# An antibody Fv on pyridoxamine 5'-phosphate oxidase

The starting Fv sits across several strands of its target, with VH also reaching a helix and the adjoining loop. The target is pyridoxamine 5'-phosphate oxidase from unclassified Deltaproteobacteria, possibly just one domain of it. Nothing here is measured: every structure and every effect on binding is computed.

Target: MDLRTYFEENQGHGVLSTANDKGEVGIAMFAKPHVMDDGTVAFIMQHKLTHANLQTNPHAAYLFIEAEPEGGKKWAGKRLILRMKGEEEDTERLYAMRRHARDPGDKVRFLVFFEVMKVLPLTGTGEEG

Starting design: VH: EVQLVQSGAEVKKPGASVKVSCKASGYTFTAYYIYWVRQAPGQGLEWIGEIKTNGLYKNFNEKFKSRATLTVDTSTSTAYLELSSLRSEDTAVYYCARDIRLLYWGQGTLVTVSS VL: DIQMTQSPSSLSASVGDRVTITCKASQNIYFLLAWFQQKPGKAPKGLIYSATKLQSGVPSRFSGSGSGTDFTLTISSLQPEDFATYYCQQSFDDSLTFGQGTKVEIK

A model of the two together, with the target as the first chain:
């Protein structure tokens, strides 16, 4: 199952982990990424700790936990090992992709694109599935 | 349209330095990374390094780390590679590229190092 | 550094031939392998990413296979415009290493 289909078909909770150039880690709740036609994934974010970390360190990881695992499993989901490849600030494309209407007075947002380096199961060996 | 336009060919003597420019257009320069790759005559491709164009992240092939400097000028949307202590084996075409998949390439800059 | 070794270094083939080029990584790089085509005097052009996925605009006669350490680029029916040098490139770590290249000559 490709990532676009996977995230379209599964509800759940996600966290995005980043680090600064000194290796000090940050973690934040993030809704499912937008999966682009070429397989890159994108997250929309404001300039907070996560975005600040990405300015000096392109590495990230996204952990996604399925709300309703199949087959009576206690846990199911994916871990994405990510590398930032680019971003857009406050662009038309960003607002077309948002799941929520733009509020008046909204702070600047960034559409941050990542190359997917590995796709790992929620638990297990770390090999791509 | 994304375009990367590089500076012209250079002839240098051993021990000198060279600075190759890569001017970007068709996108927001500060939002992406620039990658540098070279190719010696009749040889393969060799990655030199990368820079996030806000200047806050750089990464180098260890082979070049002591001699290569990557910089940007955001006011002109231009990235620079400077290579010092040139040797004859540094004779190559130097390319800039954008995207970790290396989808957008400059036209290349021939640097010739000869006595 | 991860070392990428291509085989063969060069080959000659006729139009219509099936051509295979192999690339071996010195360690497990999972699917993080790309293939490039370079014609004389031109910058490289991406063909395959993530080991098996075709870049937009690349003819379907090109295909990639493999994972882990052993990868293959296949041209199912060689065309005159496929005369070029082919490179594999790993993106698993931050060093982005290329193979040494495979020159394909049309007879």
């Amino acid at each position: 199952m490709d990532l676009r289909t996977y995230f379209e078909e599964n509800q759940g909770h996600g966290v995005l982990s980043t680090a600064n150039d000194k290796g000090e880690v940050g973690i934040a709740m993030f809704a499912k990424p937008h999966v682009m036609d070429d397989g890159t994934v994108a997250f929309i974010m404001q300039h907070k700790l996560t975005h600040a970390n990405l300015q000096t360190n392109p590495h990230a990881a996204y952990l996604f936990i399925e709300a309703e695992p199949e087959g009576g499993k206690k846990w199911a989901g994916k871990r994405l090992i990510l590398r930032m490849k680019g971003e857009e600030e406050d662009t038309e494309r960003l607002y077309a992709m948002r799941r929520h209407a733009r509020d008046p007075g909204d702070k600047v947002r960034f559409l941050v694109f990542f190359e997917v380096m590995k796709v790992l199961p929620l638990t297990g060996t770390g090999e791509e599935g | 349209e994304v375009q990367l336009v590089q500076s012209g060919a250079e002839v240098k003597k051993p021990g000198a330095s060279v600075k190759v420019s890569c001017k970007a257009s068709g996108y927001t320069f500060t939002a992406y990374y620039i990658y540098w790759v070279r190719q010696a005559p009749g040889q393969g491709l060799e990655w030199i390094g990368e820079i996030k164009t806000n200047g806050l992240y750089k990464n180098f092939n260890e082979k070049f780390k002591s001699r290569a400097t990557l910089t940007v000028d955001t006011s002109t949307s231009t990235a620079y590679l400077e290579l010092s202590s040139l040797r004859s084996e540094d004779t190559a075409v130097y390319y800039c590229a954008r995207d970790i998949r290396l989808l957008y390439w400059g036209q290349g800059t021939l640097v010739t190092v000869s006595s | 550094d991860i070392q990428m070794t291509q085989s063969p270094s060069s080959l000659s083939a006729s139009v219509g031939d099936r051509v295979t080029i192999t690339c071996k990584a010195s360690q497990n790089i999972y699917f993080l392998l790309a293939w490039f085509q370079q014609k004389p005097g031109k910058a490289p052009k991406g063909l395959i990413y993530s080991a098996t996925k075709l870049q937009s605009g690349v003819p379907s006669r090109f295909s990639g296979s493999g994972s882990g350490t052993d990868f293959t680029l296949t041209i199912s029916s060689l065309q005159p415009e496929d005369f070029a040098t082919y490179y594999c490139q790993q993106s698993f770590d931050d060093s982005l290493t290329f193979g040494q290249g495979t020159k394909v000559e049309i007879k």

Numbering is sequential along each chain. Binder residues are marked VH or VL, and unmarked residues are the target's. VH covers Gln55 to Pro58 and Arg83 to Glu87, with CDR-H3 extending to Asp38 and Glu115, while VL lies over Met117 and Lys118. Each round modifies the reference, the best design so far.

## The VH loops and the Arg83–Glu87 strand

Round 1 combines VH Y33D and VL D94Y. VH Tyr33 packs against Pro58, Met84 and Lys85, and VL Asp94 hydrogen-bonds to His59. In this variant the predicted interaction is greatly weakened, and no reliable pose emerges. Aspartate probably cannot replace the ring's broad packing surface, though the VL change may also contribute.

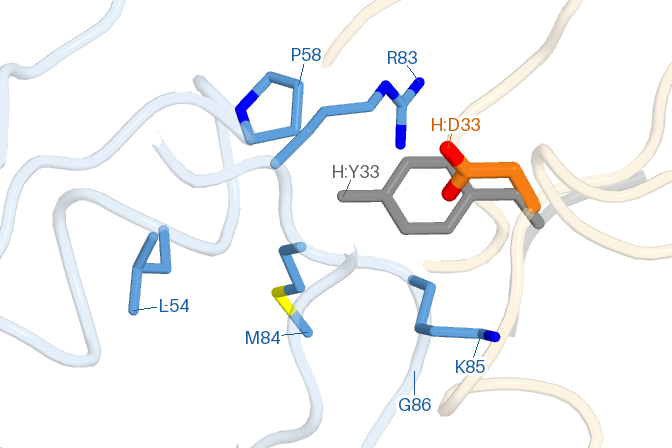
VH Y33D, overlaid on the reference pose near Pro58, Met84 and Lys85, with the old side chain gray, the new one orange and target residues blue. These views use one predicted model apiece and draw its polar contacts as dashes; the discussion ignores those that don't recur across predictions.

Round 2 brings VH K52M, I100R and R101Q. VH Lys52 pairs with Glu87 and rests on Gln55 and Met84, while VH Ile100 lies against Arg83, Lys85 and Glu115. VH Arg101, close to the like-charged Lys85, forms salt bridges with Asp38 and Glu115 and bonds to the Asp38 backbone. The resulting binder is predicted to grip far less firmly, and its placement is uncertain. Removing salt bridges while putting arginine between two basic target residues is a plausible cause.

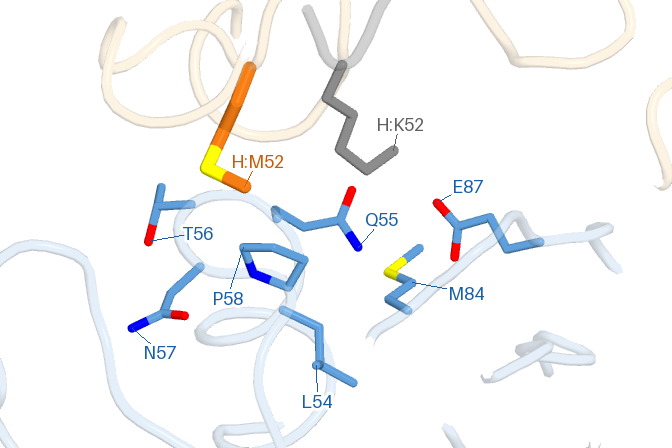
VH K52M beside Gln55, Met84 and Glu87.

Round 3 tries VH Y33N, K52L and I100L, replacing the ring over Pro58, the partner of Glu87 and the side chain against Arg83 and Lys85. Against the reference, the variant loses heavily on predicted affinity and finds no convincing pose. The lost ring and charge seem likelier causes than the mild leucine-for-isoleucine swap, but they cannot be separated.

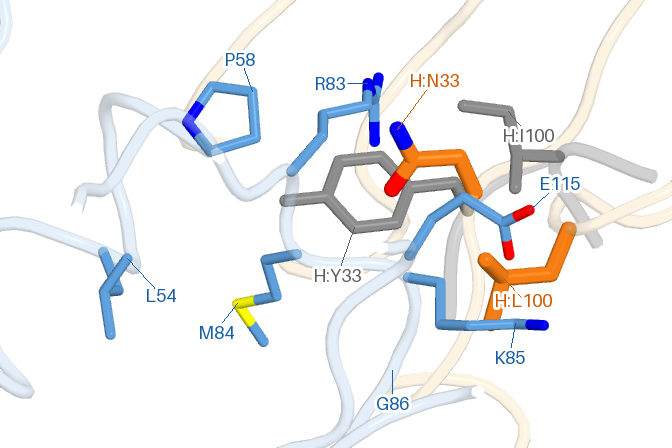
VH I100L and Y33N, overlaid on the reference pose near Pro58, Arg83, Lys85 and Glu115.

Round 4 makes VH Y35R, VH R101L and VL D94T. VH Tyr35 only grazes Arg83, VH Arg101 engages Asp38 and Glu115, and VL Asp94 bonds to His59. What these changes do in the model is sharply reduce binding, leaving no trustworthy pose. An arginine facing Arg83 could be repelled, and the other two changes disturb polar contacts.

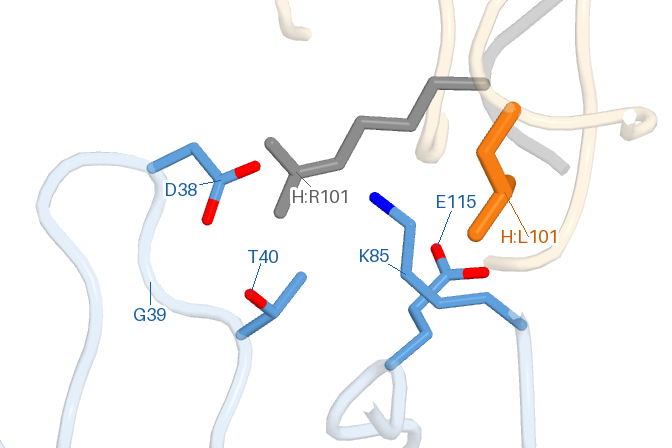
VH R101L near Asp38, Lys85 and Glu115.

## CDR-H1 and the VL edge

Round 5 pairs VH Y32T with VL S91R. VH Tyr32 covers Gly86, and VL Ser91 brushes Met117. The variant probably binds worse, by the prediction. VH Thr32 bonds to the Lys85 backbone, while VL Arg91 still only skims Met117. The new bond may not repay the lost ring packing, or the bulky arginine may fit poorly.

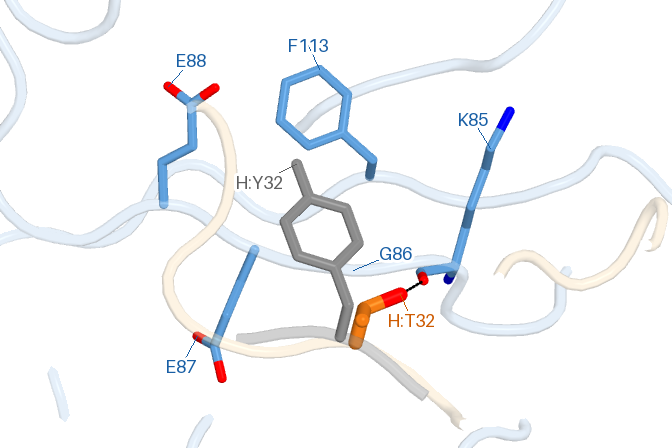
VH Y32T beside Lys85, Gly86 and Glu87.

Round 6 introduces VL Y30D and K53R. VL Tyr30 leans on Lys118 and Glu127, whereas VL Lys53 has no lasting target contact. In this variant the predicted interaction is strengthened, and it becomes the reference. VL Asp30 lightly touches Met117 and Lys118, VL Arg53 skims Asp37 to Gly39, and VL Tyr49 now packs against Asp38. These contacts are modest, but each new charge sits near an opposite one, which may explain the gain.

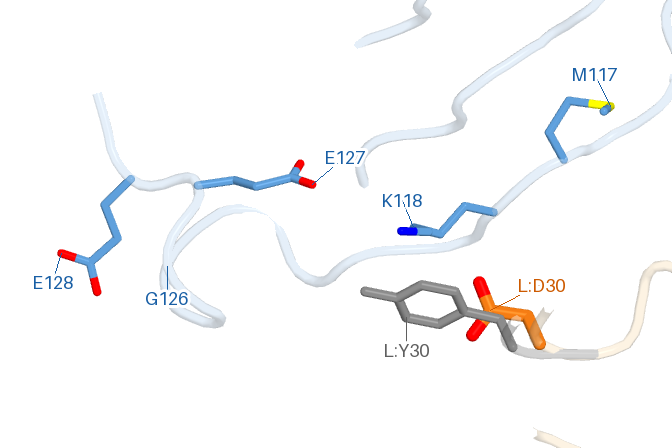
VL Y30D near Met117, Lys118 and Glu127.

Round 7 combines VH A31G, VH Y33F and VL L32V. VH Ala31 packs against Glu87 and shares a backbone hydrogen bond with it, VH Tyr33 currently rests on Met84 and Lys85, and VL Leu32 meets Met117. This yields a binder predicted to grip more firmly, so all three carry forward. VH Gly31 keeps the backbone bond, VL Val32 keeps Met117, and VH Phe33 spreads to Pro58 and Arg83. VH Tyr35 gains a bond to Arg83, VH Asn54 gains one to the Gln55 backbone, and VH Arg101 packs against Lys85. Without its hydroxyl the ring may seat better, though no change is tested alone.

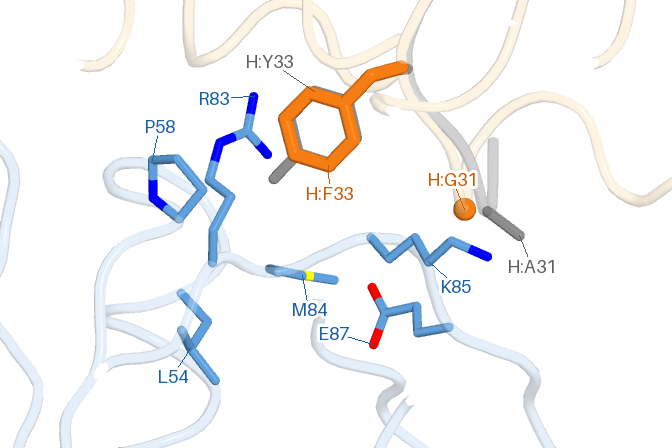
VH Y33F and A31G along Pro58 and Arg83 to Glu87.

## CDR-H2 and its neighbors

Round 8 makes VH K52R, VH R101Y and VL S50D. VH Lys52 pairs with Glu87, VH Arg101 bridges Asp38 and Glu115, and VL Ser50 grazes Glu115. The variant loses to the reference by a wide margin on predicted affinity. VH Arg52 keeps the salt bridge and bonds to Gln55, VH Tyr101 retains only packing on Glu115, VL Asp50 makes no stable contact, and VH Phe33 slips off Arg83. Adding a carboxylate near Glu115 while removing its positive partner could be the trouble.

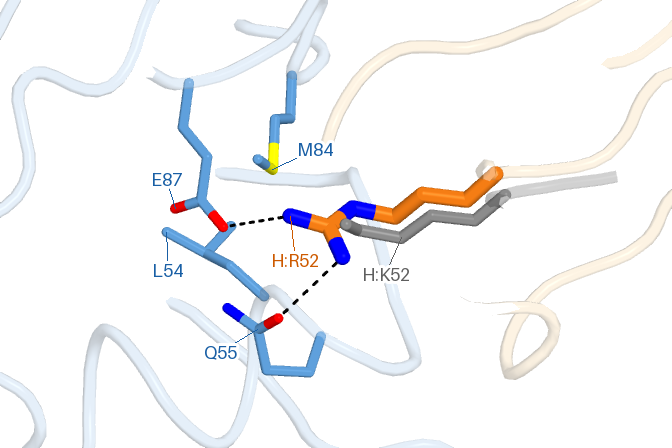
VH K52R among Gln55, Met84 and Glu87.

Round 9 tries VH F33S and L56V. VH Phe33 spans Pro58 and Arg83 to Lys85, and VH Leu56 lies on Gln55 and Thr56. The computed effect is a steep drop in binding, with no dependable pose. Serine probably leaves a gap where the ring was, although the valine's share is unknown.

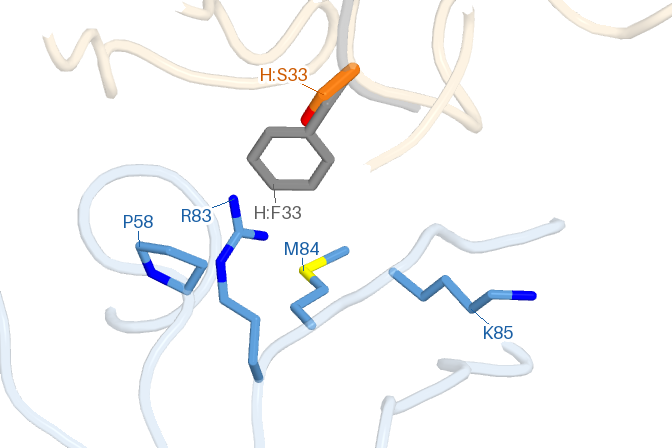
VH F33S, overlaid on the reference pose beside Pro58, Arg83, Met84 and Lys85.

Round 10 brings VH N54L, VH L56P and VL R53K. VH Asn54 bonds to Gln55's side chain and backbone, VH Leu56 covers Gln55 and Thr56, and VL Arg53 bonds to the Asp37 backbone in this reference. The variant is expected to bind much worse. VH Leu54 hardly reaches Gln55, VH Pro56 keeps only Thr56, and VL Lys53 disengages. VH Phe33 loses Arg83 and Met84, and VH Tyr35 loses Arg83. New bonds from VH Lys52 to Gln55 and VH Tyr57 to Arg83 apparently cannot compensate.

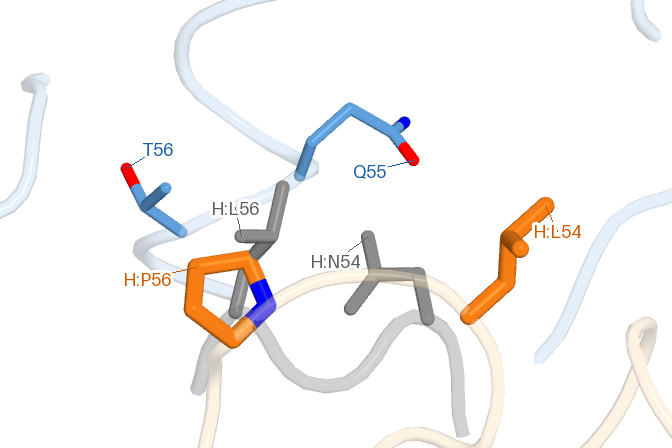
VH L56P and N54L beside Gln55 and Thr56.

## The aromatic core and the flanking loops

Round 11 combines VH F33V, VH Y35L and VL F92L. VH Phe33 packs across Pro58 and the strand, VH Tyr35 bonds to Arg83, and VL Phe92 rests on Lys118. The modelled interaction is severely weakened, and the Fv cannot be placed with confidence. The smaller aliphatic side chains presumably lack the rings' reach, and leucine cannot supply the tyrosine's hydrogen bond.

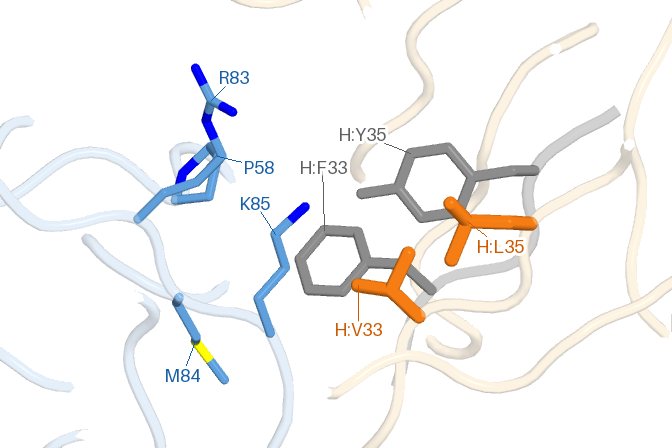
VH F33V and Y35L near Pro58, Arg83, Met84 and Lys85.

Round 12 makes VH T53G, L56G and R101Y. VH Thr53 has no consistent contact, VH Leu56 packs on Gln55 and Thr56, and VH Arg101 bridges Asp38 and Glu115 while pressing against Lys85. The result is predicted to grip more firmly and becomes the reference. VH Gly53 stays clear of the target, VH Gly56 just brushes it, and VH Tyr101 packs on Glu115. VH Thr28 gains a bond to Glu88, VH Tyr32 reaches Lys85, and VH Lys52 trades packing on Gln55 for a hydrogen bond. VH Asn54 loses its bond to the Gln55 backbone, and VH Ile100 leaves Glu115.

The glycines may let CDR-H2 settle, and tyrosine removes a like charge beside Lys85. Since round 8 also contains VH R101Y, its value seems to depend on the accompanying changes.

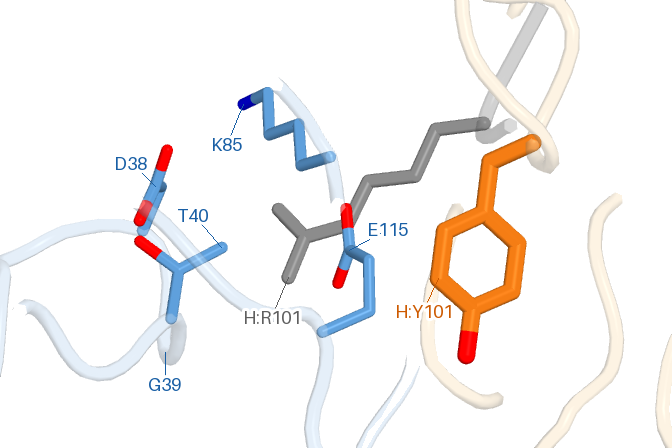
VH R101Y near Asp38, Lys85 and Glu115.

Round 13 tries VH Y32F, F33K and I100Y. VH Tyr32 packs on Lys85, Gly86 and Glu88, also bonding to Glu88. VH Phe33 covers Pro58 and Arg83 to Lys85, and VH Ile100 meets Arg83. The variant falls far behind the reference on predicted affinity, without a credible pose. Lysine between Arg83 and Lys85 is a likely cause, perhaps compounded by the missing hydroxyl and a crowded tyrosine.

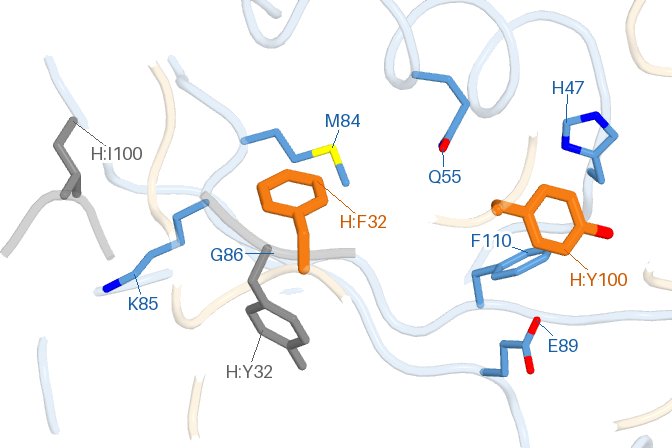
VH Y32F and I100Y with Met84, Lys85 and Gly86.

Round 14 pairs VH G56E with VL R53L. VH Gly56 skims Gln55 and Thr56, while VL Arg53 bonds to the Asp37 backbone and packs on Asp38. What the pair does, as modelled, is reduce binding. VH Glu56 packs on Gln55, but VL Leu53 only grazes Asp38. VH Thr28 and Tyr32 lose contacts with Glu88, and VH Asp99 loses its salt bridge to Lys85. Leucine probably suits the acidic loop poorly, and the distant losses suggest that the Fv shifts.

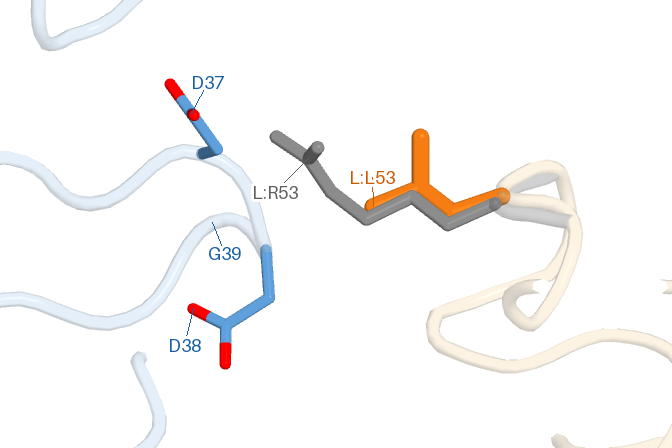
VL R53L beside Asp37, Asp38 and Gly39.

## What the target wants

The best design comes from round 12 and carries VH A31G, Y33F, T53G, L56G and R101Y with VL Y30D, L32V and K53R. It has a confidently modelled interface and is predicted to bind far better than the start.

Final design: VH: EVQLVQSGAEVKKPGASVKVSCKASGYTFTGYFIYWVRQAPGQGLEWIGEIKGNGGYKNFNEKFKSRATLTVDTSTSTAYLELSSLRSEDTAVYYCARDIYLLYWGQGTLVTVSS VL: DIQMTQSPSSLSASVGDRVTITCKASQNIDFVLAWFQQKPGKAPKGLIYSATRLQSGVPSRFSGSGSGTDFTLTISSLQPEDFATYYCQQSFDDSLTFGQGTKVEIK

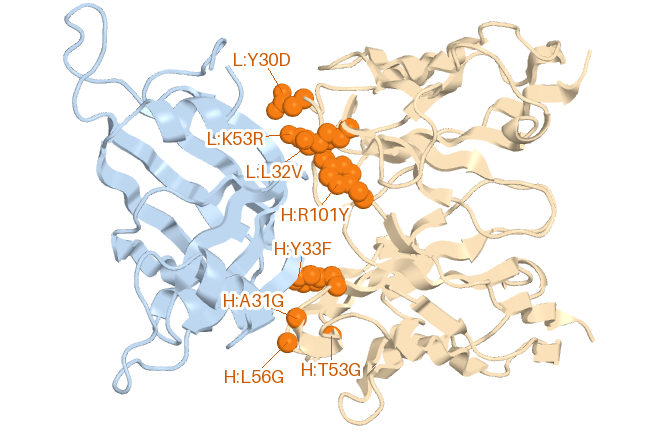
The final complex, with the target pale blue, the binder pale orange and side chains that differ from the start as orange spheres.

The predictions favor an aromatic ring at VH 33, over Pro58 and Arg83 to Lys85. Every variant without one lacks a reliable pose, though each carries other changes too. Around it, they favor tyrosines at VH 32 and 35, isoleucine at VH 100, and asparagine at VH 54 for Gln55. Charges are best matched, with VH Glu50 facing Arg83, VH Asp99 facing Lys85 and VH Lys52 facing Glu87. On the other flank, VL Asp30 meets Lys118, VL Arg53 the Asp37–Asp38 loop, and VL Asp94 His59, while VL Phe31 and Val32 cover Met117.

VH 56 can be as small as glycine, and VH 101 can give up its salt bridges in the right setting. The predictions argue against shrinking the central ring, adding positive charge near Arg83 and Lys85, or placing hydrophobic side chains where Gln55 and the acidic loop offer hydrogen bonds.